The target was a bacterial VOC domain-containing protein: MSKGVLHHLELYVSDLDRTVEFWGWLLEALGYKPFQKWEKGRSWKLDETYIVFVQTEERFLDIPYHRCRVGLNHLAFHGESRAQIDDLTVRLENRGINVLYKDQHPYAGGNMHYAVYFEDPDRIKVEVVAPKD

The starting binder was a nanobody, numbered sequentially along its chain: QVQLVESGGGLVQPGGSLRLSCAASGFNIKYYDLTWVRQAPGKGPEWIADIDVDGVTYRDDSTKGRFTISRDNAKNTLYLQMTSLKPEDTALYYCTALEDVPHSGLRSKTYRGPGTQVTVSS

All complexes were modelled and all binding outcomes predicted from them, so nothing here was measured.

The first variant combined D33G and D100L, which on this prediction would weaken binding. In the starting design, the binder's Asp33 in CDR1 only grazed target Cys68, whereas Asp100 in CDR3 lay against target Tyr101 and hydrogen-bonded to it. Leucine's side chain cannot make that bond, a possible cost, but the variant could not be placed reliably on the target. The starting design remained the reference.

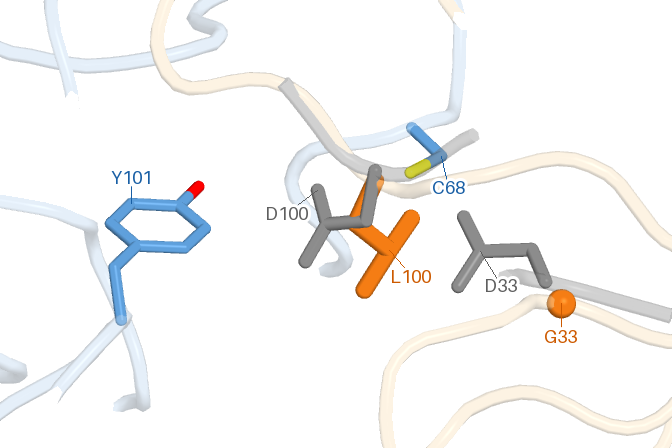
D100L and D33G beside target Cys68 and Tyr101, with old side chains in gray, new ones in orange and target residues in blue. These views use one predicted model apiece and draw its polar contacts as dashes; a bond that most other predictions lack is treated as absent in the text.

Once D52Q, D54Y, Y58D and L106S were introduced, the nanobody became a weaker predicted binder and the substitutions were dropped. In CDR2, Asp52 and Asp54 had formed salt bridges with target Arg123, Asp54 had also paired with target Arg67, and Tyr58 had brushed target Arg69. Leu106 in CDR3 had rested on target Gly109. No dependable arrangement emerged, so the loss of those charge pairs was only one candidate explanation.

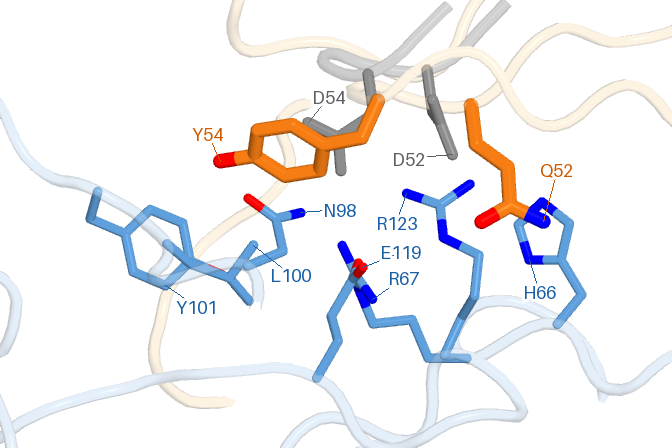
D54Y and D52Q among target residues including Arg67, Glu119 and Arg123.

The takeaway for D33L with D54G was that predicted binding improved. Leu33 settled against target Cys68, a plausible partner for a nonpolar side chain. Gly54 gave up both salt bridges but also removed a negative charge from beside target Glu119. Elsewhere, binder Tyr58 met target Pro64, Asp100 paired with target Arg67, and Val101 gained a backbone hydrogen bond to target Lys125. This variant became the reference.

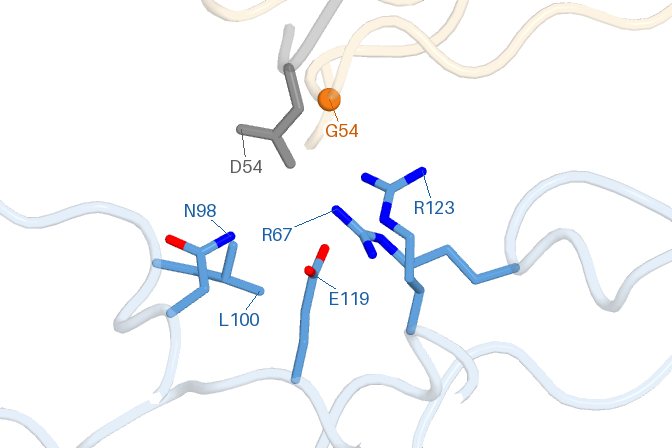
D54G with target residues including Arg67, Glu119 and Arg123.

Carrying Y58H and D100Y, the binder was expected to attach far less firmly. Tyr58 had lain against target Pro64, His66 and Arg69 and hydrogen-bonded to the backbone of target Tyr65, while Asp100 had engaged target Arg67 and Tyr101. A shorter ring and a lost charge may have disturbed both patches, although the model was too uncertain to show it. The reference stood.

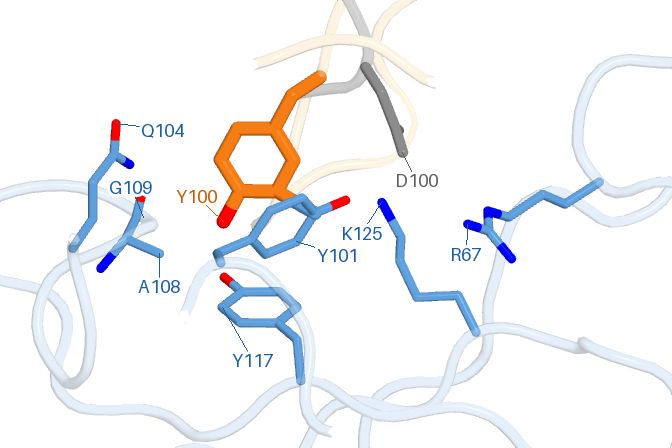
D100Y near target residues including Arg67, Tyr101 and Lys125.

If tested, G54D with R107G was predicted to come out ahead of the reference, and both were carried forward. The restored Asp54 regained its salt bridge with target Arg123 and hydrogen-bonded to target Asn98, despite again lying near Glu119. Binder Tyr58 exchanged its Pro64 contact for a hydrogen bond to Arg123, and Asp100 lost its bridge to Arg67. Position 107 in CDR3 made no lasting contact in either form, yet its contribution could not be excluded.

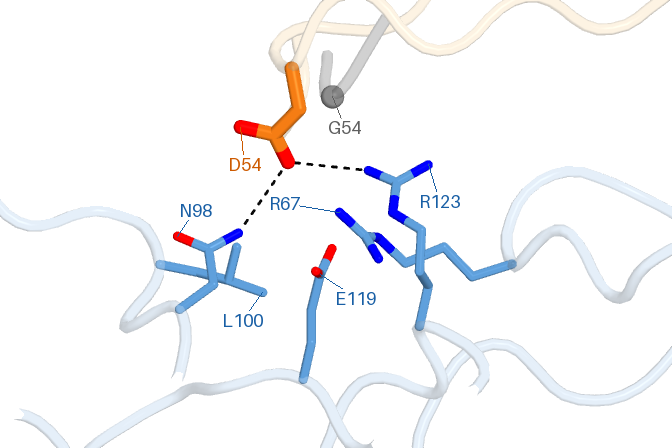
G54D with target residues including Asn98, Glu119 and Arg123.

The variant with Y31E, Y32F, L33F and D52W was expected to show stronger binding than the reference, and replaced it. Phe33 spread across target His66, Arg67 and Cys68, where leucine had by then only skimmed Cys68. Trp52 traded a salt bridge for packing against target His66 and Arg123. Broad rings can cover flat histidine and arginine groups, which may have favored this pair. In CDR1, Glu31 lost tyrosine's hydrogen bond to target Asp103, and position 32 stayed out of contact. Binder Asp50, Tyr58 and Leu98 gained contacts with target Arg69, Pro64 and Cys68, respectively, while some other CDR2 contacts lapsed.

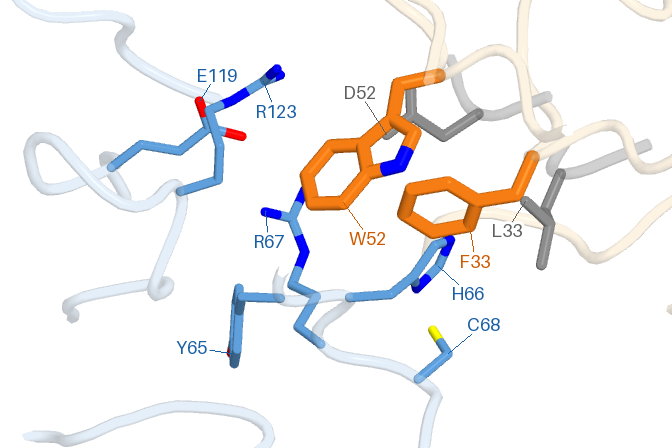
D52W and L33F with target residues including His66, Arg67, Cys68 and Arg123.

On this prediction, Y58F with P102V would make binding much weaker, so neither was kept. Phe58 still met target Pro64 but lacked the hydroxyl for bonding to Arg123. In CDR3, Val102 preserved proline's packing against target Tyr101, Ala108 and Tyr117 but lost the backbone hydrogen bond to Lys125, and binder His103 shifted from target Tyr117 to Gly109. Proline's rigidity may have held this loop in register.

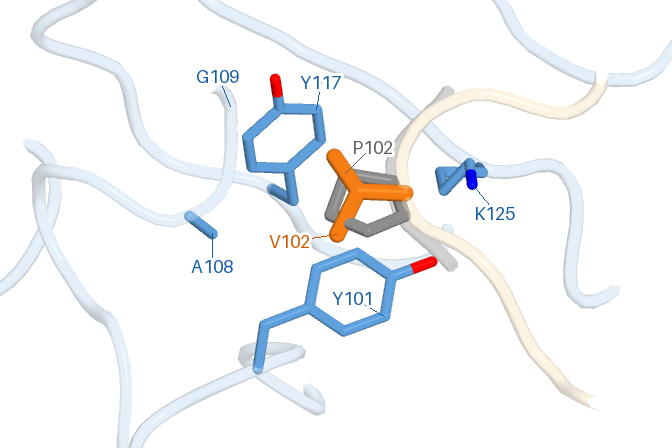
P102V with target Tyr101, Ala108, Gly109, Tyr117 and Lys125.

Once D50K and L106K were introduced, the nanobody became a weaker binder in the model, leaving the reference unchanged. In CDR2, Lys50 put a positive charge beside target Arg69, where aspartate had made a salt bridge. Lys106 abandoned leucine's contact with target Gly109, and Tyr58 lost its bond to target Arg123. Repulsion and lost packing probably both counted.

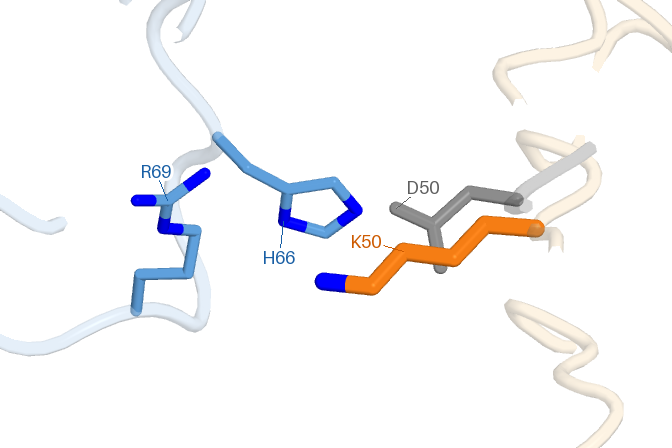
D50K beside target His66 and Arg69.

For F33L, D50K, D54Y and H103F together, the takeaway was that predicted binding deteriorated sharply. These substitutions removed the ring covering target His66 to Cys68, the acids paired with target Arg69 and Arg123, and the histidine bonded to target Tyr117. Without a trustworthy placement, the damage could not be apportioned. The variant was set aside.

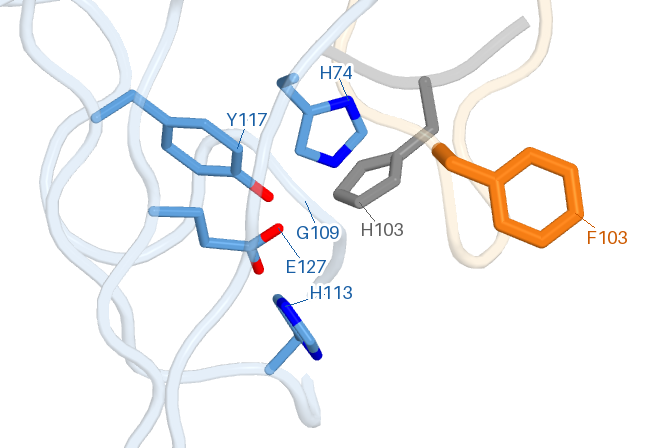
H103F with target residues including His74, Tyr117 and Glu127.

Carrying D100E and L106F, the binder was predicted to attach less firmly, and the reference was retained. Like Asp100 in the current reference, Glu100 formed a salt bridge with target Arg67 and both touched and hydrogen-bonded to Tyr101. Phe106 rested on target Gly109 as leucine had. The contacts did not explain the decline.

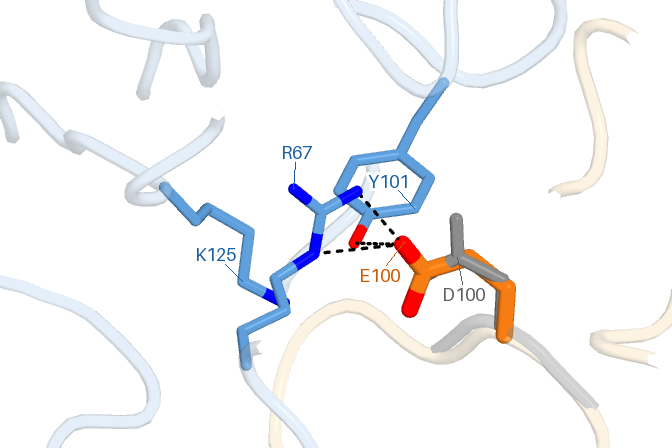
D100E with target Arg67, Tyr101 and Lys125.

In a test, D50R with H103F would be expected to fall far behind the reference. Arg50, like lysine before it, faced target Arg69 with a like charge. Phe103 lost histidine's hydrogen bond and packing with target Tyr117 and merely brushed His74 and Gly109, suggesting that an aromatic ring alone was insufficient there. Binder Phe33 also lost touch with Arg67, and Tyr58 lost its bond to Arg123. Both substitutions were discarded.

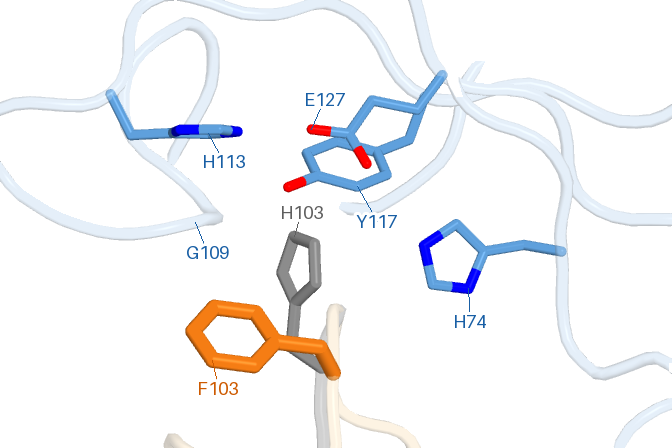
H103F near target residues including His74, Gly109 and Tyr117.

The variant with F33Q and D50R was predicted to show much weaker binding than the reference and was not kept. A flexible polar side chain replaced the ring lying across target His66 to Cys68, and the partner of target Arg69 again turned positive. Its position on the target was unresolved, but the result agreed with the other charge reversals at position 50.

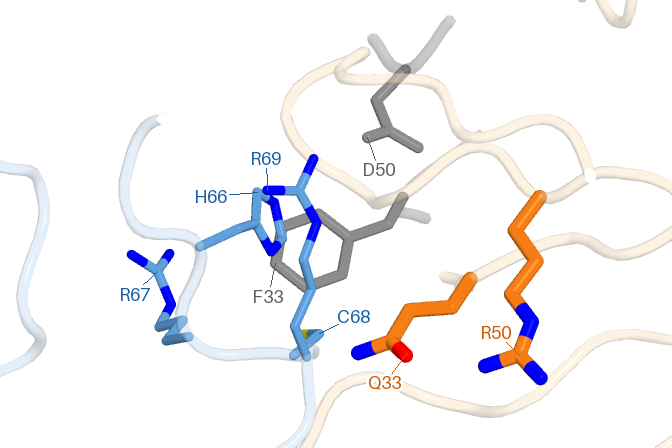
F33Q and D50R with target His66, Arg67, Cys68 and Arg69.

On this prediction, W52D, D54G, V56I and Y58D would weaken binding greatly. Asp52 regained a salt bridge with target Arg123, but sat near Glu119 and gave up tryptophan's packing. Gly54 lost its bridge to Arg123, while Ile56 pressed closer to that residue. Asp58 kept the contact with target Pro64 and paired with Arg69, losing tyrosine's bond to Arg123. The new charge pairs apparently could not repay these losses, and the reference stood.

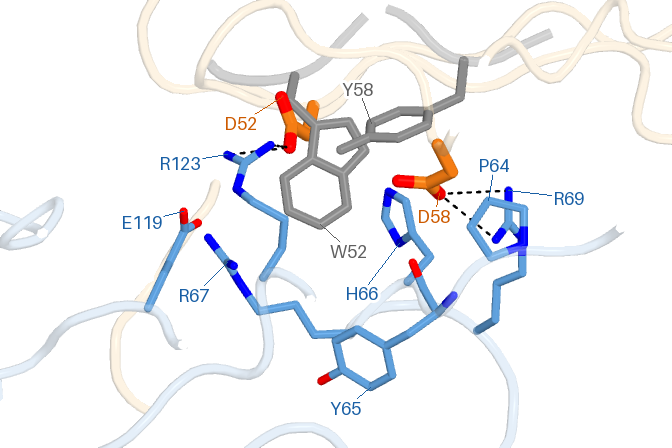
W52D and Y58D with target residues including Pro64, His66, Arg69, Glu119 and Arg123.

Once G105F and T110S were introduced, the nanobody became a tighter predicted binder and the new reference. Neither CDR3 position touched the target consistently before or after. An effect on loop shape was conceivable, but their contacts offered no explanation.

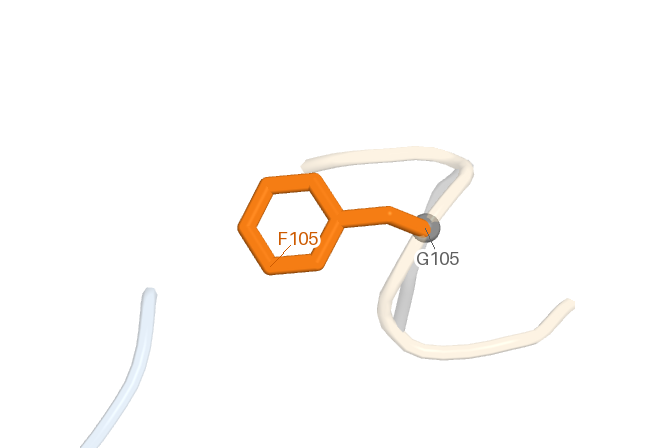
G105F, with no target residue near enough to be drawn.

The takeaway for W52D with H103N was a large deterioration in predicted binding, so the reference stayed. Asn103 kept histidine's contacts with target Tyr117 and Glu127 and added a hydrogen bond to His74. Asp52 exchanged packing against target His66 and Arg123 for a salt bridge to the latter. Meanwhile, framework Trp47 left target Pro64, and Tyr58 lost its bond to Arg123. These contacts pointed toward the missing Trp52, without isolating it.

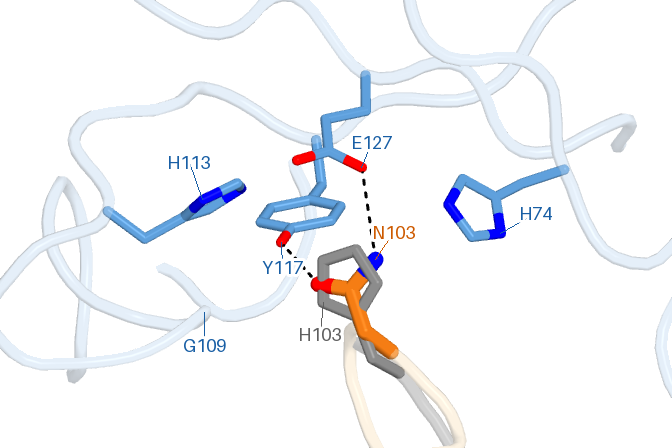
H103N with target residues including His74, Tyr117 and Glu127.

Carrying W52S and V101I, the binder was expected to attach far less firmly, and neither substitution was adopted. Ile101 preserved valine's backbone hydrogen bonds to target Tyr101 and Lys125. Ser52 hydrogen-bonded to target Arg123 but no longer covered it or His66, and binder Trp47 and Leu106 lost their packing. Again, a small polar residue seemed a poor replacement for tryptophan.

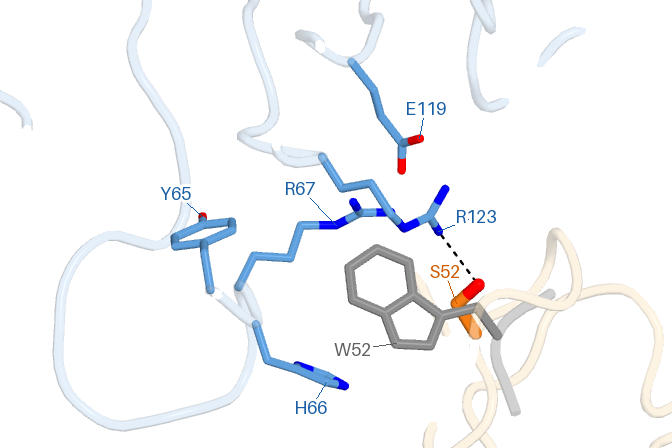
W52S with target residues including His66 and Arg123.

The best design overall was the reference established by G105F and T110S, predicted to bind far better than the start. It carried Y31E, Y32F, D33F, D52W, G105F, R107G and T110S, with position 54 back at aspartate.

Its sequence was: QVQLVESGGGLVQPGGSLRLSCAASGFNIKEFFLTWVRQAPGKGPEWIADIWVDGVTYRDDSTKGRFTISRDNAKNTLYLQMTSLKPEDTALYYCTALEDVPHSFLGSKSYRGPGTQVTVSS

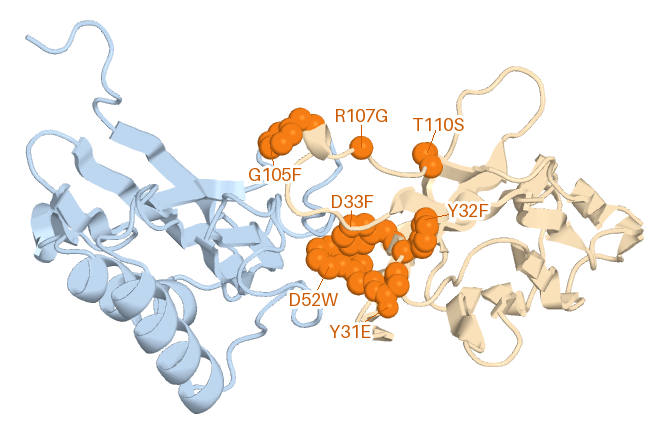
The whole final complex, with the target in pale blue, the binder in pale orange and side chains differing from the start as orange spheres.

Taken together, the predictions favored aromatic coverage of the target's Pro64 to Arg69 loop and of Arg123. Binder Phe33 and Trp52 supplied it, supported by Trp47 and Leu98 and by Tyr58, whose hydroxyl also reached Arg123. Around this patch, they favored aspartates at binder positions 50, 54 and 100, facing target Arg69, Arg123 and Arg67, respectively, although one improved variant did without Asp54. In CDR3, they favored the backbone hydrogen bonds of Val101 and Pro102, a hydrogen-bonding ring such as His103 against target Tyr117, and Leu106 on target Gly109.

The choices to avoid, on these predictions, were a positive charge at binder position 50, a small polar residue in place of Trp52, and replacement of Tyr58, Asp100, Pro102 or His103, even by a close relative. Because substitutions always came in groups, each preference remained an inference, but added salt bridges and hydrogen bonds never rescued a variant that had lost the large ring at position 52.